Biochemist: The target is a bacterial nucleotidyltransferase substrate binding protein of the TIGR01987 family.

Target sequence: MRKLEVFLKNLKDFKNNLEWLKKSLKKCQGLVDKDPKSLTDSQLEAIEALFSRFSRSVDMLINRILRGIDILEFEDVGTKLDIAIRAEKRGFVENFEELMALKDLRNELAHEYVGERLHEKLKEVIYASKKLLKISERVISYAENELLPKFKRN

Starting minibinder: MDDAEELSEILDEVTFKMRIYKRRIKSSSDDDDDDYLEFFKATLRILIKMYAFLKKKYDKLTV

In silico complex, binder last:
């Protein structure tokens, strides 16, 4: 089944990307309270990596993983709003606006931030990344324990 | 968890909720459902005031 094979690849890629996001979170947690003018180039690069990995994780979660679940469960694939509403109904989030708020922050990060201006968003991205990871754990657990077993391999 | 760390976490939660209510206000304005629009606007104003109050308290603890 081509749709199942695509989903399995996307799930593997998503899990790998989340491991990199976790690494970036560890590197950046201690930078929140630093004076922005004292950040080294290496620390600024770590913040850039966190922002990039967060943004990619939001995109993968919505466009590949949640969309893929909808496809495999024979839902009409609708807008990103429809995907978020279904995620709420499945219990991945308390309300669908949480996913849309993560997407809004990702869109804000698409604007160029350089030097000490990166620090302005760091605290918010760390919070959002932790929330994304908790949502992603529920989604992965659902995919592995409830969705994929329906597609027995014979 | 000390008081400053607790306030920092609350400030993060308030910031995130402000994003949610900004979307609720936009959604209510686009739909012809005005029953909750003023409620959402009032809630956002409260969150902004909460943020300002808690931020001021946090800054005093971290000086």

Structural biologist: Every structure here, like every gain, loss or neutral effect, is a computational estimate rather than a measurement.

Biochemist: Consider the binder substitutions D12T, R19K and R23H. The original residues form salt bridges with the target: D12 with K123, R19 with E108 and E124, and R23 with D104. Does this variant raise, lower or preserve predicted binding?

Structural biologist: Lowers it, so the starting design stays. No reliable bound arrangement emerges. Losing arginine's reach at position 19 may matter, but the three effects cannot be separated.

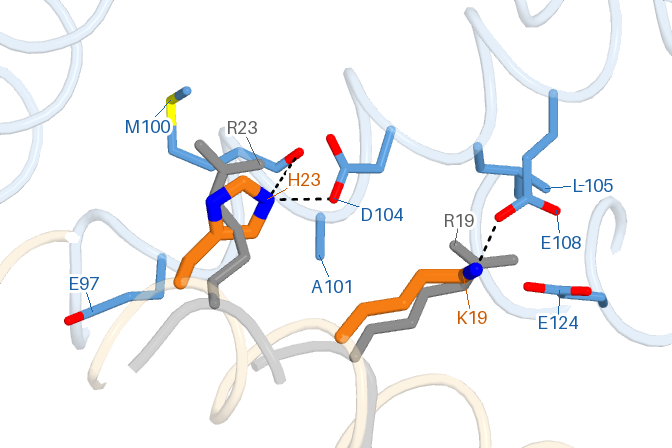
R19K and R23H near target D104, E108 and E124, with old side chains gray, new ones orange and target residues blue. Here and below, any dashes link polar atoms that lie close in one sampled model; the discussion ignores those that don't recur across predictions.

Biochemist: Now R23H comes with S27N and D31A. Of the old residues, only R23 steadily touches the target, at M100 and D104. Tell me whether predicted binding is better or worse.

Structural biologist: Better, and all three carry forward. H23 rests against target E97, M100 and D104, hydrogen-bonding to D104, while N27 grazes target F96 and E97. A compact polar ring may suit this patch.

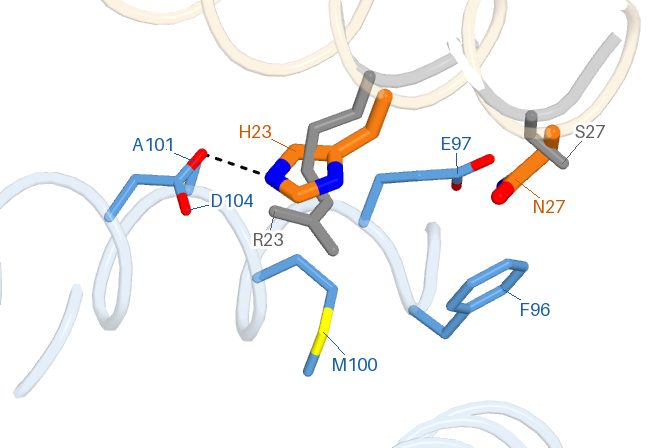
R23H and S27N beside target F96, E97, M100 and D104.

Biochemist: Which direction does modelled affinity move with D3E, D12T and R19Y? D3 has no lasting target contact, while D12 and R19 make their salt bridges.

Structural biologist: Sharply downward, so none is kept. The binder cannot be placed with confidence. Tyrosine lacks the charge to pair with target E108 and E124, which plausibly contributes.

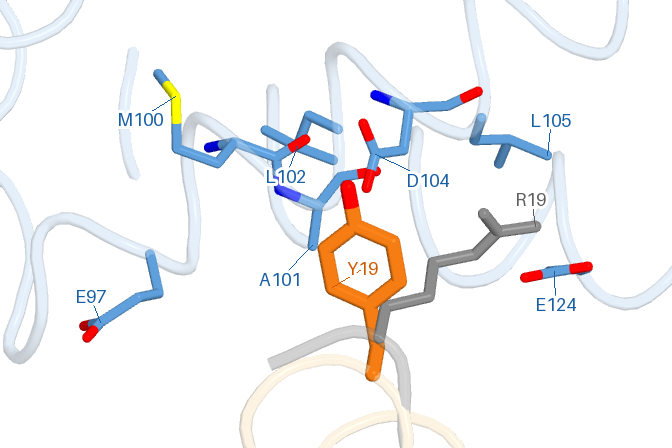
R19Y, overlaid on the earlier pose, near target A101, L105 and E124.

Biochemist: Characterise the predicted outcome of T15S with Y58E. T15 leans on target E124, and Y58 just brushes target D33.

Structural biologist: Essentially unchanged binding, and neither is adopted. S15 only skims target E124, and E58 skims target K123. Such light contacts probably count for little.

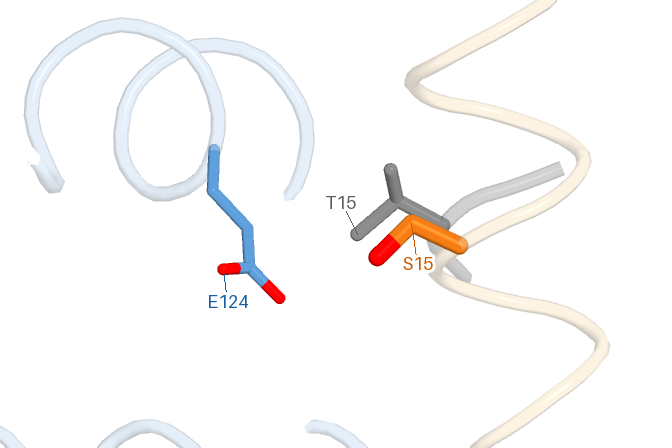
T15S beside target E124.

Biochemist: D12 lies against target Y127 as well as pairing with target K123. Any binding benefit from D12V alone?

Structural biologist: Yes, a predicted benefit, and it is kept. Valine still touches both, without the salt bridge. Binder E13 now meets target Y127, and target K123 gains a hydrogen bond from binder Y58 while losing a backbone one with binder S8. The aromatic ring and lysine's carbon chain seem to prefer an uncharged neighbour.

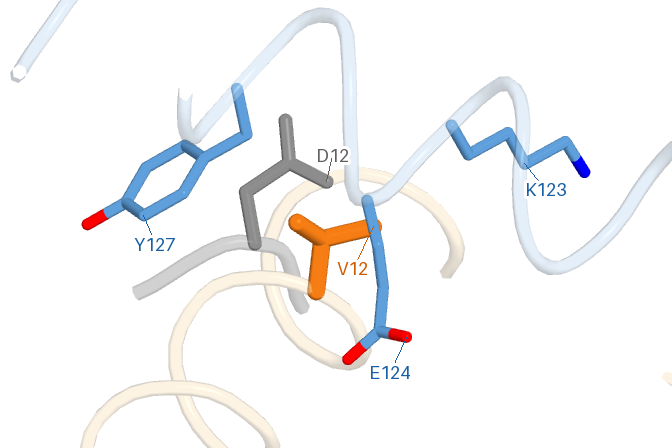
D12V with target K123, E124 and Y127.

Biochemist: Consider E5Q, T15K and I20V. E5 has no steady target partner, T15 now only grazes target E124, and I20 sits on target E97 and E98. Do they raise, lower or preserve computed binding?

Structural biologist: They raise it, and all carry forward. K15 forms a salt bridge with target E124, perhaps outweighing repulsion from target R117 and K121. V20 keeps isoleucine's partners, and Q5 brushes target D33. Target E97 trades its salt bridge with binder R24 for a hydrogen bond with binder N27. No single substitution can claim the gain.

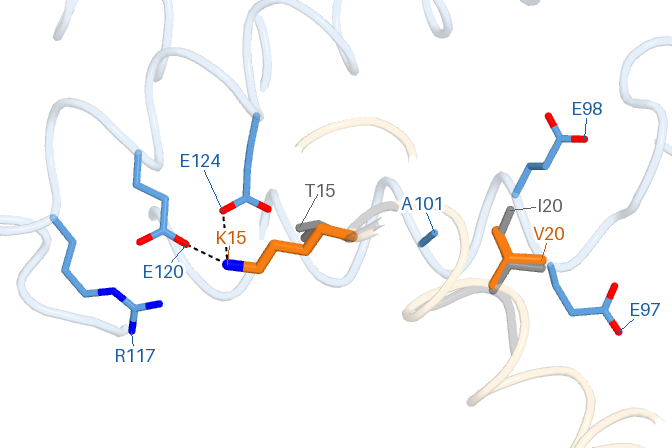
I20V and T15K with target E97, E98, E120 and E124.

Biochemist: Next come K15F, F16L and H23I. K15 pairs with target E124, H23 bonds to target D104, and F16 nestles among target E98, A101, L102, Y127 and K131. Is expected binding better or worse than for the best design so far?

Structural biologist: Far worse, so they are dropped. The binder sits differently, with F15 and L16 making no stable target contact and I23 scarcely reaching target D104. Removing the central ring and two polar links together probably unseats the helix.

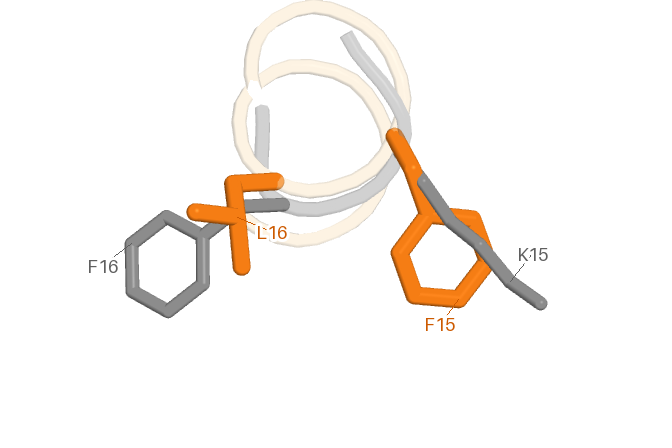
F16L and K15F, with the old binder overlaid on the new pose.

Biochemist: Which way does predicted affinity move with F40N and R45K? Both positions lie on the binder's second helix, without steady target contacts.

Structural biologist: Upward, and both are retained. Neither new residue engages the target, so the contacts don't explain the gain.

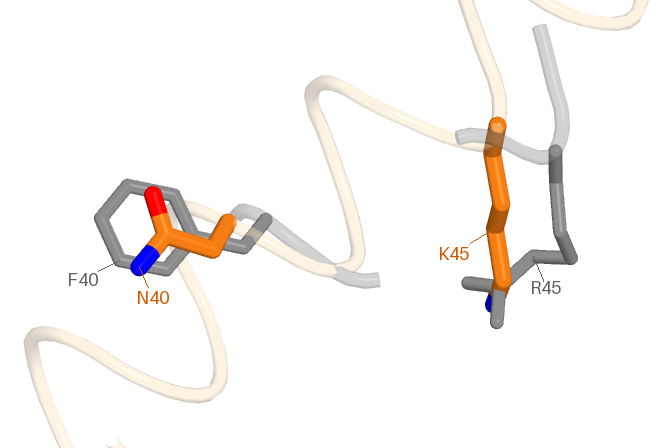
F40N and R45K, with no target residue close enough to draw.

Biochemist: Characterise the computed outcome of V12T with Y51H. V12 touches target K123 and Y127, while Y51 is outside the interface.

Structural biologist: About the same binding, so neither is taken up. T12 keeps only the Y127 contact, and H51 makes none. Threonine, uncharged and shaped like valine, appears an adequate stand-in.

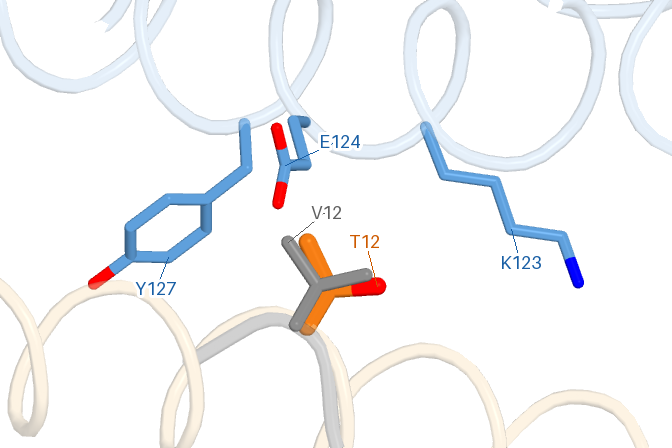
V12T near target K123, E124 and Y127.

Biochemist: Any benefit from S8D, R19K and K41Q? S8 hydrogen-bonds to target K123, R19 lies over target A101 and bridges target E108 and E124, and K41 has no steady target partner.

Structural biologist: None. They are a predicted liability and are discarded. D8 gains a salt bridge with target K123, and Q41 stays uninvolved. K19 keeps target A101 and E108 but loses E124, suggesting that arginine's broad head spans two acids better than lysine's tip.

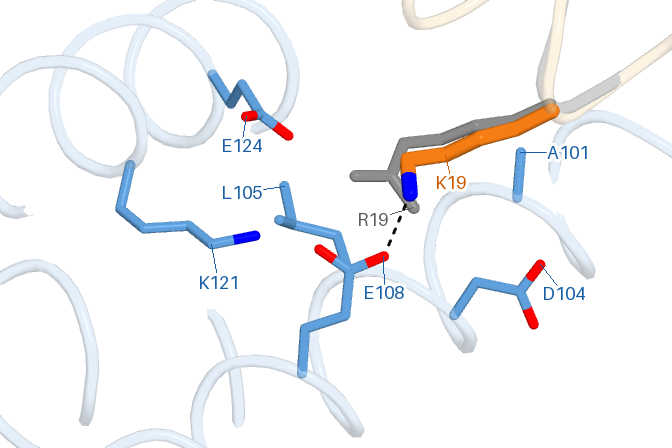
R19K with target A101, E108, K121 and E124.

Biochemist: Consider K15I with F16W. K15 now pairs with target E120 and E124, and F16 occupies the site around target L102 and Y127. Is modelled binding raised, lowered or preserved?

Structural biologist: Lowered, so both are left behind. W16 keeps phenylalanine's neighbours, but I15 hardly reaches target E124. Binder V20 loses contact with target E97, and binder R24 its hydrogen bond to target N95. Lost charge, extra bulk or both could be responsible.

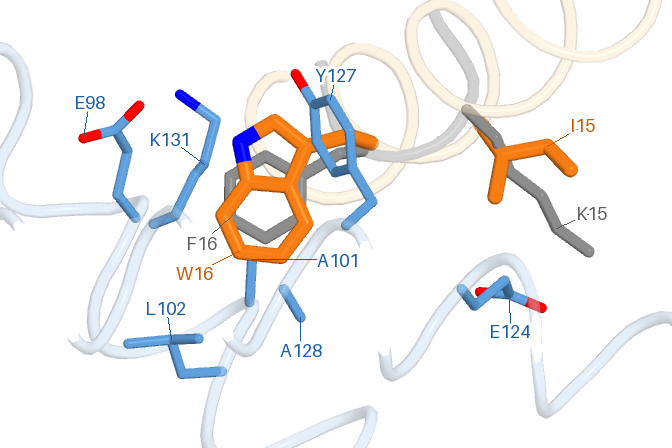
F16W and K15I among target L102, E124, Y127 and K131.

Biochemist: L37, on the binder's second helix, has no lasting target contact. Tell me whether L37N leaves predicted binding better or worse.

Structural biologist: Worse, so leucine stays. N37 doesn't engage the target either, so direct contacts offer no explanation. Binder N27 loses its hydrogen bond to target E97, and binder K15 nears the like-charged target K121, perhaps reflecting an indirect shift.

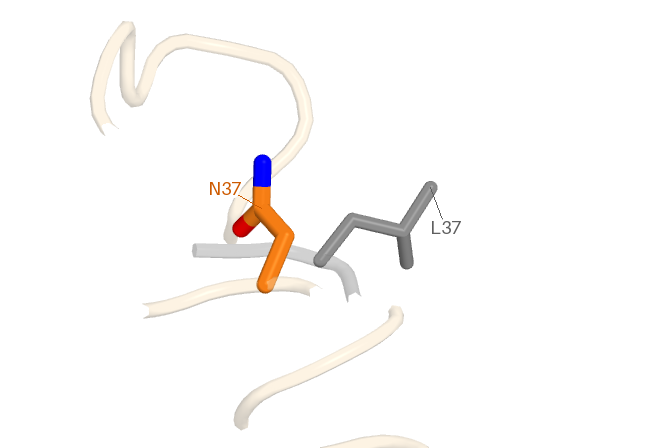
L37N, with no target residue in range.

Biochemist: Binder V14 makes no steady contact with the target. Where does computed affinity go with V14L?

Structural biologist: Nowhere much, and valine remains. L14 also stays out of the interface, which probably makes this conservative swap harmless.

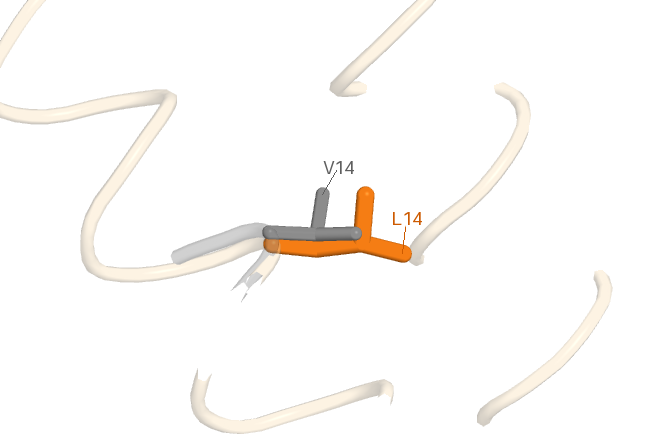
V14L, with no target residue near enough to show.

Biochemist: Characterise the expected outcome of F16V, R19H and Y58W. F16 sits by target L102 and Y127, R19 bridges target E108 and E124, and Y58 hydrogen-bonds to target K123.

Structural biologist: Severely impaired binding in the prediction, and nothing carries forward. There is no dependable complex to inspect. Valine probably underfills the ring's site, and histidine is short and mostly neutral, though W58 could contribute too.

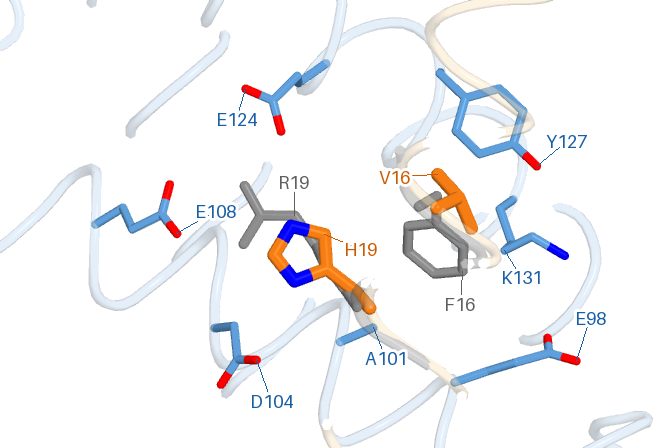
R19H and F16V, overlaid on the earlier pose, near target E108, E124 and Y127.

Biochemist: Any benefit from D3E alone? D3 lies near the binder's amino terminus, without a target partner.

Structural biologist: No predicted benefit, no harm, so D3 stays. Glutamate keeps the charge and likewise finds no partner, presumably leaving the interface undisturbed.

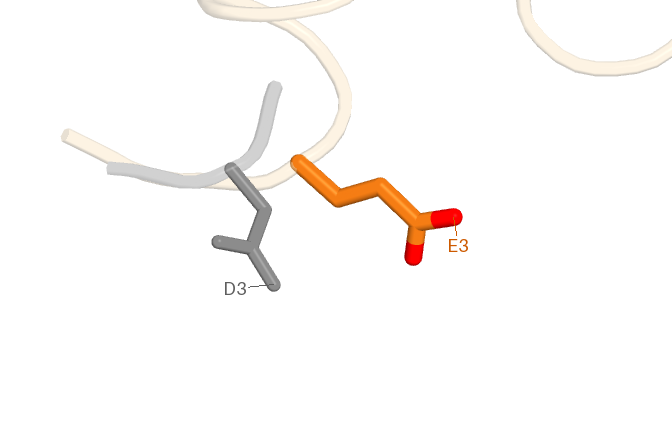
D3E, with no target residue within drawing distance.

Biochemist: Consider E13I, F16I and R19E. E13 and F16 both touch target Y127, and R19 pairs with target E108 and E124. Does predicted binding rise, fall or hold?

Structural biologist: It falls steeply, and the variant is set aside. Its placement is too uncertain to assign contacts. E19 would face two acids, so repulsion is a reasonable suspect, alongside the missing aromatic ring.

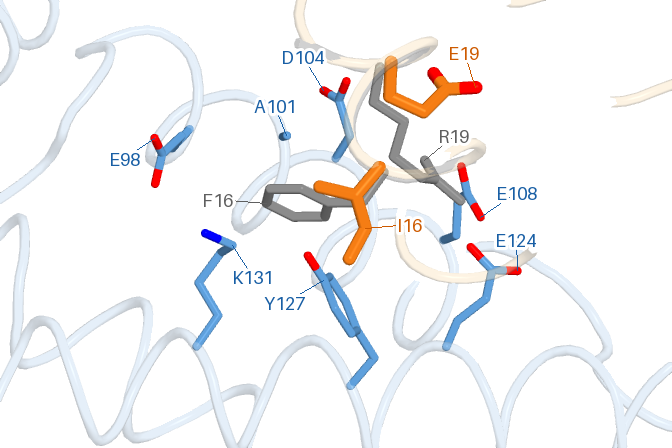
F16I and R19E, overlaid on the earlier pose, near target E108, E124 and Y127.

Biochemist: Take E13S, F16L and N27I. E13 touches target Y127, F16 fills its usual site, and N27 rests on target F96 while hydrogen-bonding to target E97. Is modelled binding better or worse?

Structural biologist: Far worse, so none is kept. S13 and I27 still touch target Y127 and F96 respectively, and binder R24 regains its salt bridge with target E97. However, I27 loses the hydrogen bond, and L16 misses target E98 and L102. Either loss might explain the drop.

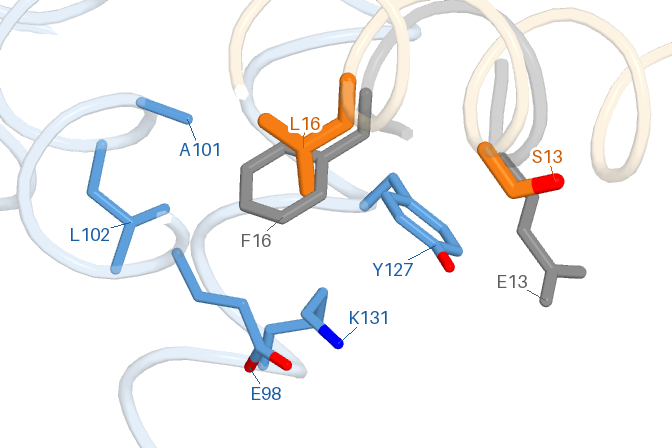
F16L and E13S with target E98, A101, L102, Y127 and K131.

Biochemist: Which design is best overall?

Structural biologist: The one carrying E5Q, D12V, T15K, I20V, R23H, S27N, D31A, F40N and R45K. It is predicted to bind far better than the start, with a confidently modelled interface.

Its sequence: MDDAQELSEILVEVKFKMRVYKHRIKNSSDADDDDYLEFNKATLKILIKMYAFLKKKYDKLTV

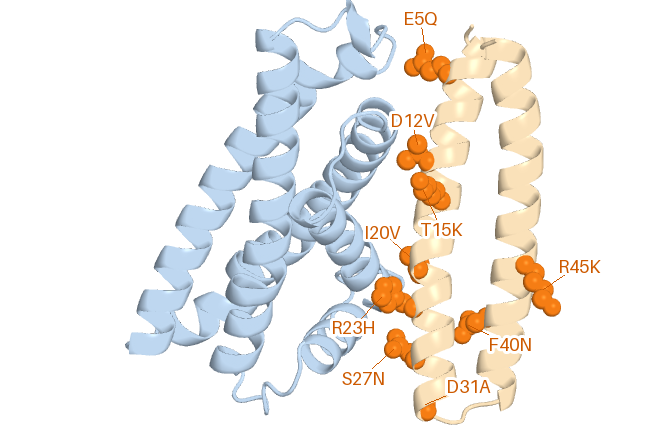
The whole final complex, with the target pale blue, the binder pale orange and side chains that differ from the start as orange spheres.

Biochemist: What does this target want from a binder?

Structural biologist: The predictions favor an interface carried by the binder's first helix. At its centre, F16 fills the site around target A101, L102 and Y127, and R19 spans target E108 and E124. Every variant replacing either fares worse, though always with other substitutions present.

Position 12 does best with a small, uncharged, branched side chain against target Y127. On the evidence of combined substitutions, the predictions also favor lysine at 15 for target E120 and E124, histidine at 23 for target D104, and asparagine at 27 for target E97, with valine acceptable at 20.

They argue against shrinking or enlarging F16, replacing R19 even with lysine, returning aspartate to 12, or making 15, 23 and 27 hydrophobic. On the second helix, they favor keeping L37 and pairing N40 with K45, although none of these steadily touches the target.